# Reading a minibinder's interface with a Solitalea DUF192 protein

The starting design is a 64-residue minibinder, an N-terminal loop followed by two helices, resting against a DUF192 domain-containing protein from Solitalea. Nothing here rests on measurement: every structure and outcome is computed.

Target sequence: MIKNTAFYLLLATAVGITSCGGGSEAKKENIKSNEEITEIPEPKFLREGELSFIAKDGKELKKIDIEIADDQQQQEQGLMYRKSMADSQGMLFIFPDSDQRNFWMHNTFISLDIIYANEKNEIVKICKNAEPLNENQNLSSDKNAKYVIEVNGGFSDKYGLAEGDKISFKR

Starting binder: MFPFERLLQGMTEEELIERLFQIRQQFRKRYQRMIKQGYSEEDLEILKEQYIFFFYLLVREFAQ

The two are predicted to dock like this:
Amino acid sequence: MIKNTAFYLLLATAVGITSCGGGSEAKKENIKSNEEITEIPEPKFLREGELSFIAKDGKELKKIDIEIADDQQQQEQGLMYRKSMADSQGMLFIFPDSDQRNFWMHNTFISLDIIYANEKNEIVKICKNAEPLNENQNLSSDKNAKYVIEVNGGFSDKYGLAEGDKISFKR
Amino acid sequence: MFPFERLLQGMTEEELIERLFQIRQQFRKRYQRMIKQGYSEEDLEILKEQYIFFFYLLVREFAQ
Repeated sequence: MIKNTAFYLLLATAVGITSCGGGSEAKKENIKSNEEITEIPEPKFLREGELSFIAKDGKELKKIDIEIADDQQQQEQGLMYRKSMADSQGMLFIFPDSDQRNFWMHNTFISLDIIYANEKNEIVKICKNAEPLNENQNLSSDKNAKYVIEVNGGFSDKYGLAEGDKISFKR
Repeated sequence: MFPFERLLQGMTEEELIERLFQIRQQFRKRYQRMIKQGYSEEDLEILKEQYIFFFYLLVREFAQ
């Protein structure tokens, strides 16, 4: 199994993931990508927008910067391998439909609150303090959700979030 | 994170290769969109690093 990892890393460079935007840069990046694939650093936060948590009475409870996971790759990657996250940061998952969701903490080293919101931007479920690396937790939305927000574990209690509160976001 | 569990844990080599091509297309589409939206070169490099990191993880998990 371990010896196959090197083969598939070479395959990934052959597929040309590092050749974005143009042919001439692809040649330079192919050389870099071989070294980068063997020594990949921790993913960095990429601010793609902002999101506010809003109480039922309209008071803004907290505003955060967000990464937006709206494709399969980003949704599968999530916050894997992140060693820390600021309380002012989080990740917004946007799904094309409203459905029951099950999240997990695969390769996730920090404790998270997992907040589910429906298509009306209403929080329907909060899974608090999801345990790092524990893939056997029940982290289900139980109700249909179109949006999922991942923030640090303890966030919801600290800022007073509850079911029935709203989210509002922009890119 | 959202588990696309059947694709991650039961993929054949052919399915992995198809998935890698799909990820490349997703990356190219998102990269071009971010250029049009005026993201900096530093932001675009971060996006590229995130996709390369995921490529590595997907391949490593398949090999397990």

The binder's loop lies against the target's Phe95, Phe103 and Trp104. Helix 1 follows a polar stretch from target Asp70 to Glu76, while helix 2 meets target Ile40, Lys44, Leu46, Gln77 and Tyr81. Both helices also touch the target's N-terminal region.

Each design makes replacements in the binder and is compared with the parent sequence, the best one so far.

## M1P + F2P + R19K + L47H

If these replacements were the only differences from the parent sequence, would binding remain the same? No, it is predicted to decrease.

Pro1 gives up a backbone hydrogen bond to target Glu150, and Pro2, lacking an amide hydrogen, loses one to target Gln75. In the helices, Lys19 keeps the salt bridge to target Glu76 but leaves Gln72, and His47 only grazes target Leu46, which leucine covered. Any of these losses could contribute. The parent sequence stays.

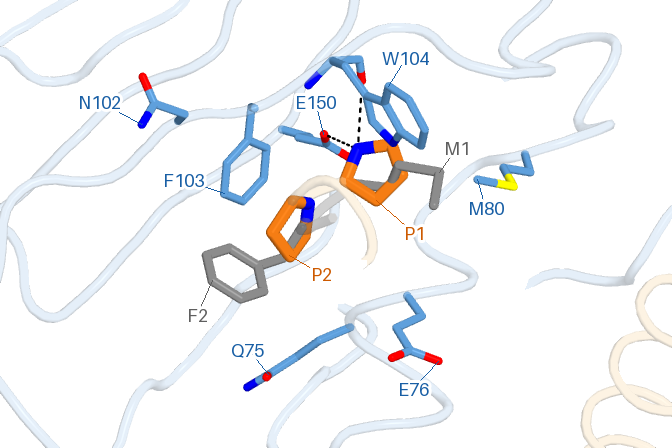
M1P + F2P near target Gln75, Phe103 and Trp104, with old side chains gray, new ones orange and target residues blue. Only one of the repeated predictions is pictured each time, with dashes for its possible hydrogen bonds; the discussion ignores those that don't recur across predictions.

## M1P + R24F

Does this variant enhance binding to the target? Yes, it enhances predicted binding.

Pro1 retains contact with target Met80 and the backbone bond to Trp104. In helix 1, Phe24 surrenders arginine's hydrogen bond to target Val15 and hardly reaches the target. The binder shifts, and its Tyr39 gains a bond to the backbone of target Glu48. The repositioning may matter, since local contacts do not explain the gain. Both replacements carry forward.

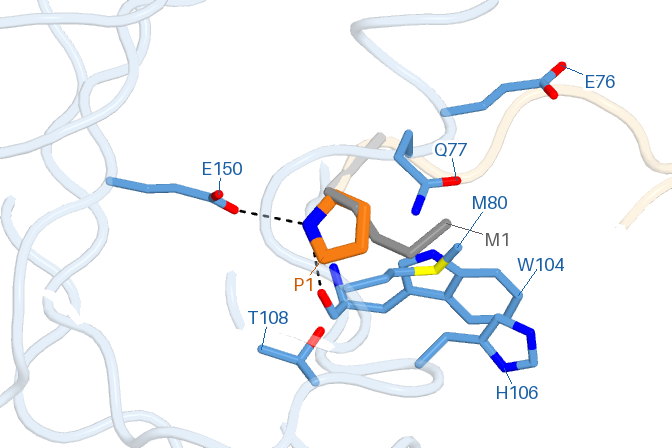
M1P beside target Met80 and Trp104.

## F2M + R6W + F24Y + F54V

What happens to binding when the binder carries these replacements? It is expected to deteriorate.

Met2 preserves phenylalanine's contacts, Trp6 adds a hydrogen bond to target Glu76, and Tyr24 meets target Gly16. However, the smaller Val54 in helix 2 loses target Gln74, as does the binder's Gln50, and the pose moves. Poorer filling there may outweigh the additions. None is kept.

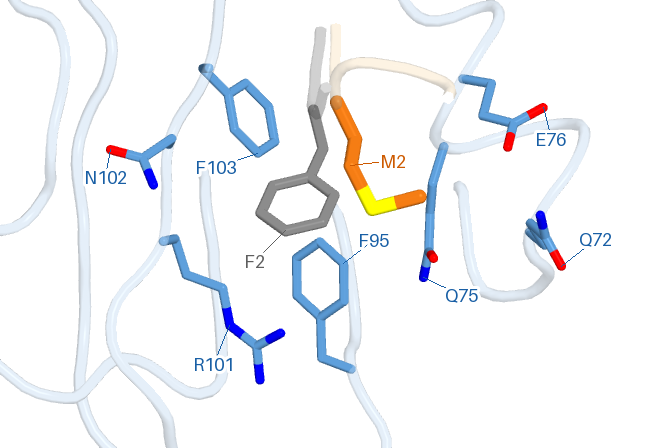
F2M beside target Gln75, Phe95 and Phe103.

## F4L + R19E

Does this pair leave binding better or worse than in the parent sequence? Worse, by prediction.

Leu4 in the loop loses target Gln75. Arg19 had a salt bridge to target Glu76 and a hydrogen bond to Gln73; Glu19 makes neither. Putting an acid near an acid is a plausible cause, though it is not tested alone. The pair is dropped.

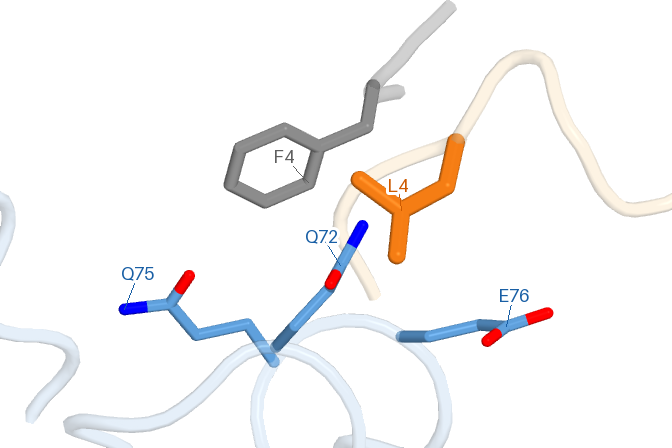
F4L with target Gln72, Gln75 and Glu76.

## P3F + F21V + R28K + R60M

Does this set weaken or strengthen binding? Neither; computed binding is steady.

Phe3 stays against target Trp104, and its amide hydrogen, which proline lacks, allows a backbone bond to target Asn102. The three helix positions have little or no target contact before or after. The extra bond brings no evident net benefit, and the parent sequence stands.

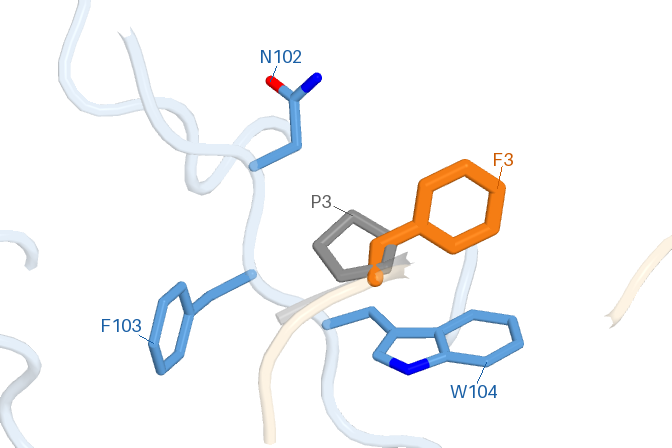
P3F beside target Asn102, Phe103 and Trp104.

## P1V + Y51F

With only these replacements, would binding remain the same? No, the model says it would decrease.

Val1 makes more contacts than proline, including a backbone bond to target Glu150. Phe51 in helix 2, however, lacks the hydroxyl that bonded to target Asp71, and the binder shifts, losing bonds to target Gln73 and Gln74. The hydroxyl may help position the helix. Neither replacement is retained.

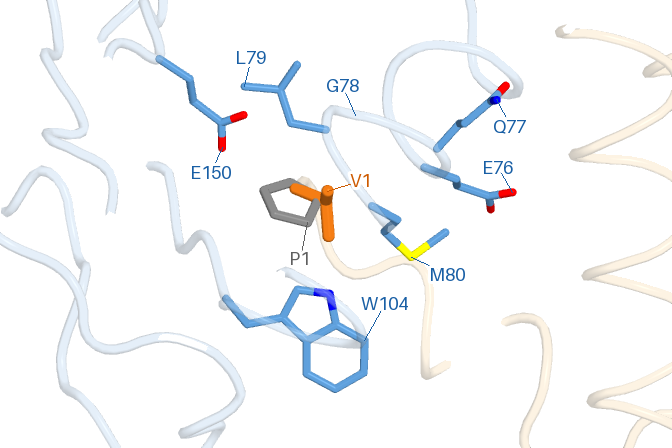
P1V among target Gln77, Met80, Trp104 and Glu150.

## R30K + R60T

Does this variant enhance binding? No, predicted binding is essentially unaltered.

Arg30 in helix 1 bridges to target Glu48, Asp70 and Asp71. Lys30 keeps only Glu48 of these, but holds the bond to target Ile68's backbone and adds one to Gln74. Position 60 remains marginal. Although the pose shifts, either positive side chain seems to serve this acidic patch. The parent sequence stays.

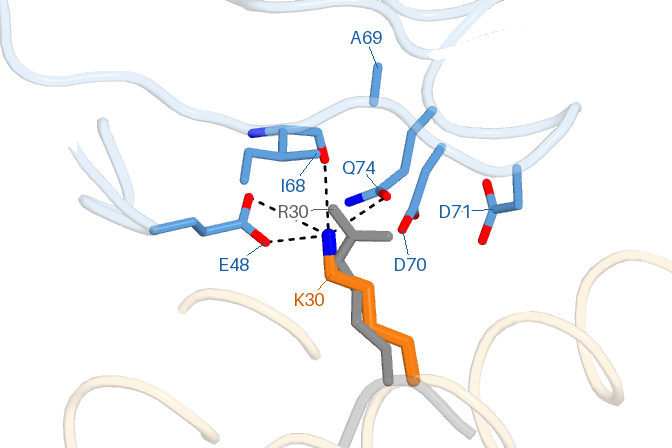
R30K facing target Glu48, Asp70, Asp71 and Gln74.

## I46L + Y51T

What happens to binding with this pair in helix 2? It is predicted to deteriorate.

The binder's Leu46 touches target Lys44 and Leu46 just as isoleucine did. The short Thr51 loses the bond to target Asp71 and meets Ile17 instead. The binder moves, and its Glu49 parts from target Lys44. This second setback without Tyr51 suggests that reach and hydroxyl both count. The pair is discarded.

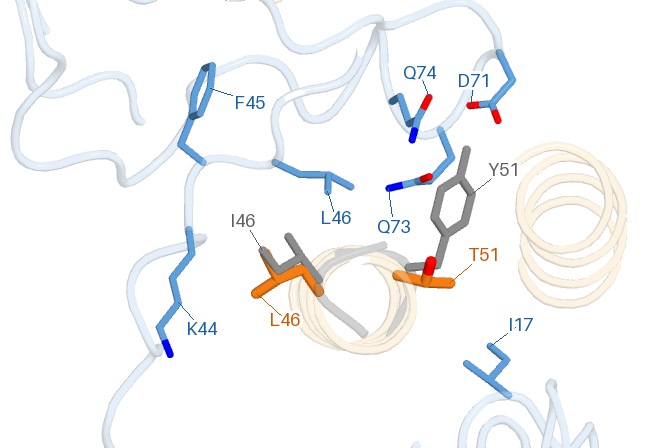
I46L + Y51T with target Ile17, Lys44, Leu46 and Asp71.

## F21M + F54L

Is binding better or worse with these replacements? Worse, as modelled.

Position 21 has no stable target contact either way. Leu54 holds target Gln73 and Gln77 but loses Gln74, which also loses its bond with the binder's Gln50. A broad aromatic ring probably covers these glutamines better than a branched aliphatic chain. The parent sequence remains.

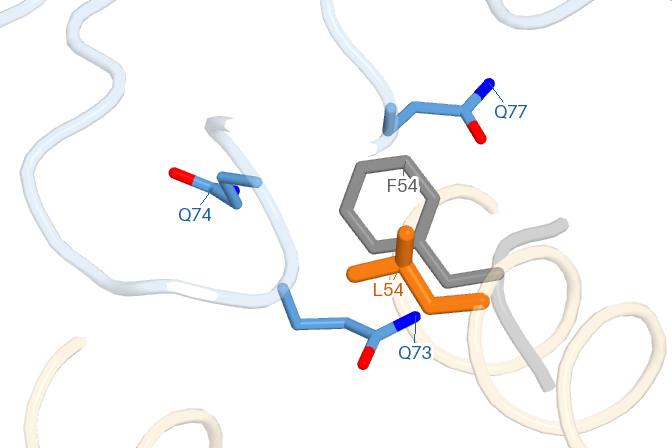
F54L against target Gln73, Gln74 and Gln77.

## F4P + F53L

Does this pair weaken or strengthen binding? It strengthens predicted binding.

Pro4 leaves target Gln72 and Gln75 and settles against Trp104. In helix 2, Leu53 trades target Ile40, Pro43, Gln77 and Tyr81 for Pro41 as the pose shifts. Proline often stacks well on tryptophan and may stiffen the loop, but the credit cannot be divided. Both enter the parent sequence.

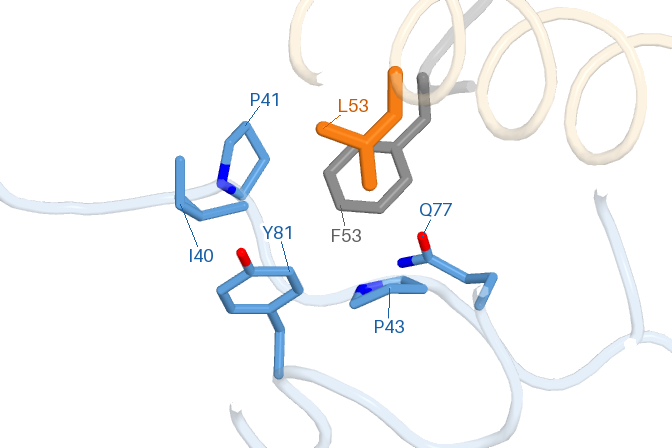
F53L near target Ile40, Pro41, Pro43 and Tyr81.

## D43W + F54T

If only these helix 2 positions changed, would binding remain the same? No, it is predicted to fall sharply.

Trp43 touches target Leu46, as aspartate did. Thr54 gains a hydrogen bond to target Gln77 but loses Gln74, and the binder moves. Every smaller residue tried at 54 has accompanied a decline, pointing to the missing ring, although the bulky tryptophan may add to this one. Neither is kept.

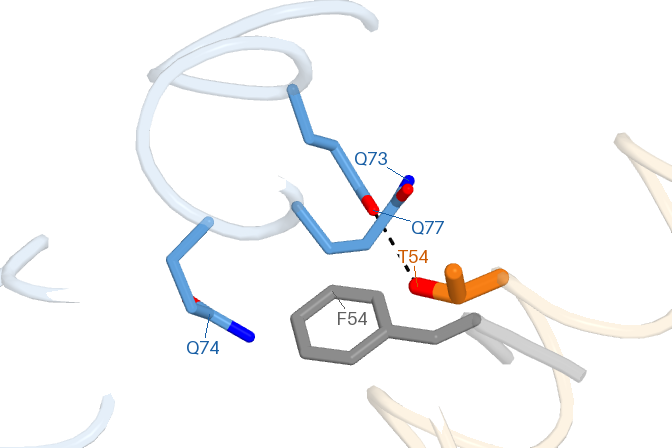
F54T with target Gln73, Gln74 and Gln77.

## F2M + R30K + Q50H + L57I

Does this variant enhance binding? Yes, computed binding improves.

Met2 preserves the loop's contacts, and Lys30 again holds target Glu48, Ile68 and Gln74. In helix 2, His50 exchanges bonds to target Glu67 and Gln74 for backbone-mediated bonds with Lys44 and Gln77. Ile57 rests on target Tyr81, which leucine only brushed. Since R30K appeared in a neutral design earlier, the helix 2 changes are plausible contributors. All four carry forward.

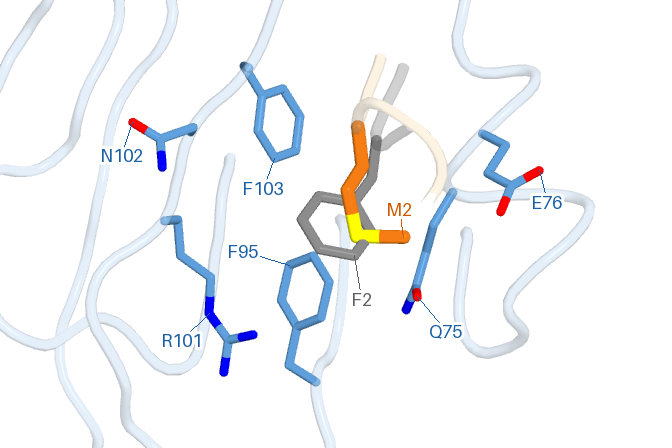
F2M alongside target Gln75, Phe95 and Phe103.

## E13Q + K30E

What happens to binding with this pair in helix 1? The prediction is that it deteriorates.

Position 13 is peripheral in both forms. Glu30 loses lysine's salt bridge and hydrogen bonds and sets a negative charge near target Glu48 and Asp70. The binder shifts, and its Arg33 switches from Asp70 to Glu48. Repulsion is the likely explanation. The parent sequence stands.

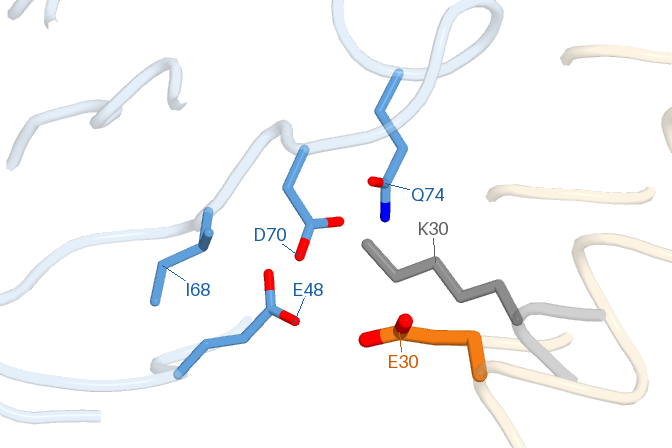
K30E near target Glu48, Ile68, Asp70 and Gln74.

## M2Y + P3M

Do these loop replacements leave binding better or worse? Neither; predicted binding looks about equal.

Tyr2 reproduces methionine's contacts with target Gln75, Phe95 and Phe103. Met3 adds a backbone bond to target Asn102, as Phe3 did, again without a net gain. The loop appears tolerant here, and the pair is not adopted.

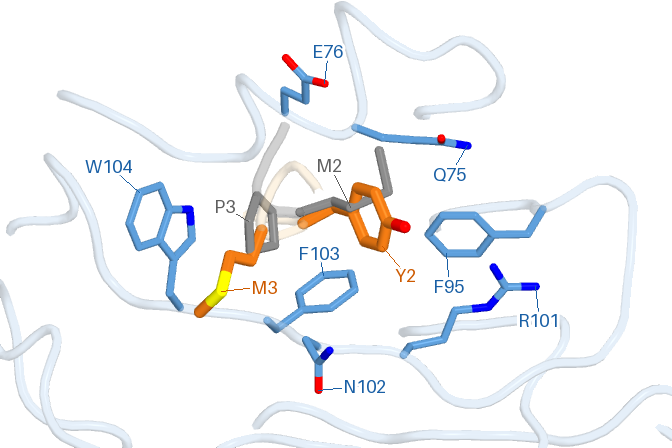
M2Y + P3M along target Phe95, Asn102, Phe103 and Trp104.

## M2Q + F21E + F24K + V59I

Does this set weaken or strengthen binding? Neither; it is steady in the model.

Even polar Gln2 lies against target Phe95 and Phe103, and Glu21 stays off the interface. Lys24 moves from target Val15 to Ile17, and Ile59 from target Tyr8 to Phe7 and Leu10. Such easy exchanges suggest little specificity in the target's N-terminal region. Nothing carries forward.

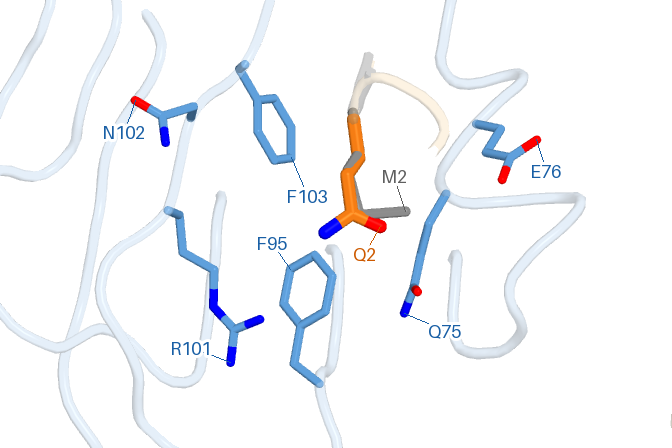
M2Q beside target Gln75, Phe95 and Phe103.

## L8Y + G10D

With just these loop replacements, would binding remain the same? No, it is expected to increase.

Neither original residue holds a lasting target contact. The binder's new Tyr8 hydrogen-bonds to target Glu76, while Asp10 stays uninvolved. A hydroxyl reaching a carboxylate, with existing contacts preserved, is the simplest explanation, though Asp10 could affect the loop's shape. Both join the parent sequence.

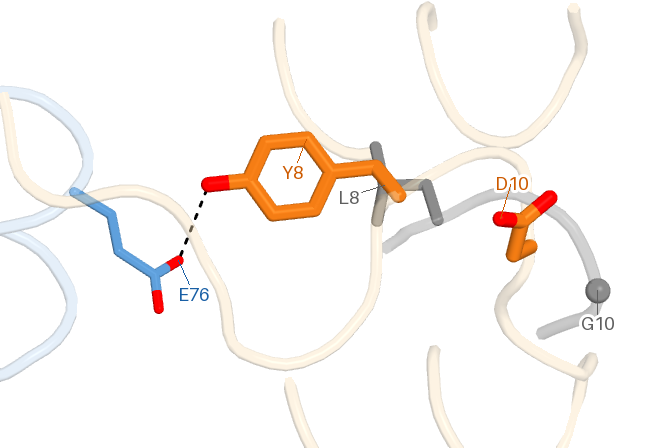
L8Y + G10D with target Glu76.

## M2P + R19K + I23S + I52L

Does this variant enhance binding? No, modelled binding is about the same.

Pro2 loses the backbone bond to target Gln75 but adds contact with Phe93. Lys19 keeps the bridge to target Glu76, Ser23 still touches target Gln73, and Leu52 finds target Phe7. Pro2 and Lys19 also appeared in the first design, so their tolerance here casts suspicion on L47H, although the background differs. The parent sequence stays.

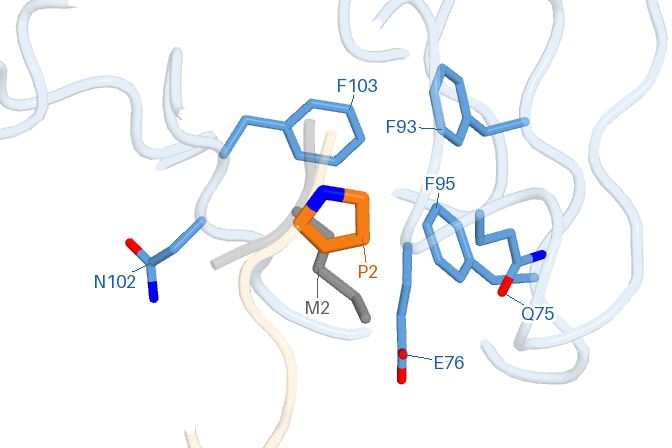
M2P among target Gln75, Phe93, Phe95 and Phe103.

## M2I + F24V + Q26H + L53Q

What happens to binding with this set? It is predicted to stay level.

Ile2 adds a backbone bond to target Trp104, while Val24 only skims target Val15. His26 still bonds to target Gln73, and Gln53 gains bonds to target Pro41's backbone and Gln77. The binder's Tyr51 loses its bond to Gln73, so gains and losses may cancel. The set is not kept.

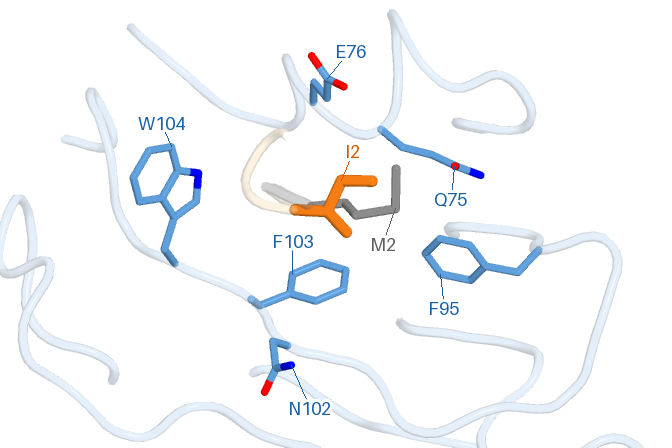
M2I near target Gln75, Phe95, Phe103 and Trp104.

## The best design

The best design is the one that introduces L8Y + G10D. It carries M1P + F2M + F4P + L8Y + G10D + R24F + R30K + Q50H + F53L + L57I, and is predicted to bind far better than the start, with a confidently modelled interface.

Final binder: PMPPERLYQDMTEEELIERLFQIFQQFRKKYQRMIKQGYSEEDLEILKEHYILFFYILVREFAQ

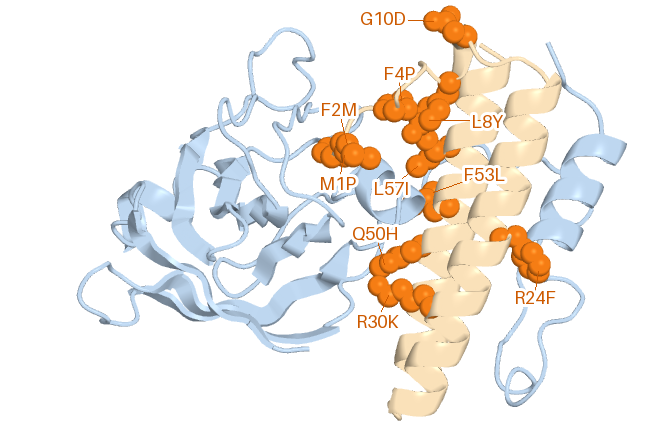
The whole final complex, with the target pale blue, the binder pale orange and side chains that differ from the start as orange spheres.

## What this target wants

The predictions favor a loop laid along target Trp104, with prolines at binder positions 1 and 4 in the best design. Position 2 accepts varied side chains against target Phe95 and Phe103, and position 3 is also forgiving.

They favor lysine or arginine at binder position 30, facing target Glu48, and at 19, facing Glu76, which the binder's Tyr8 also reaches. On helix 2, they favor Tyr51 bonding to target Asp71 and Phe54 covering the glutamines around Gln73 and Gln77. The binder's His50, Leu53 and Ile57 suit the surface from target Ile40 to Lys44 and Tyr81, and its Leu47 offers a nonpolar partner for target Leu46.

Because replacements always come in groups, these preferences are inferences. The changes to avoid appear to be acids at 19 or 30, removal of Tyr51 and smaller side chains at 54. Extra hydrogen bonds alone do not reliably improve predicted binding.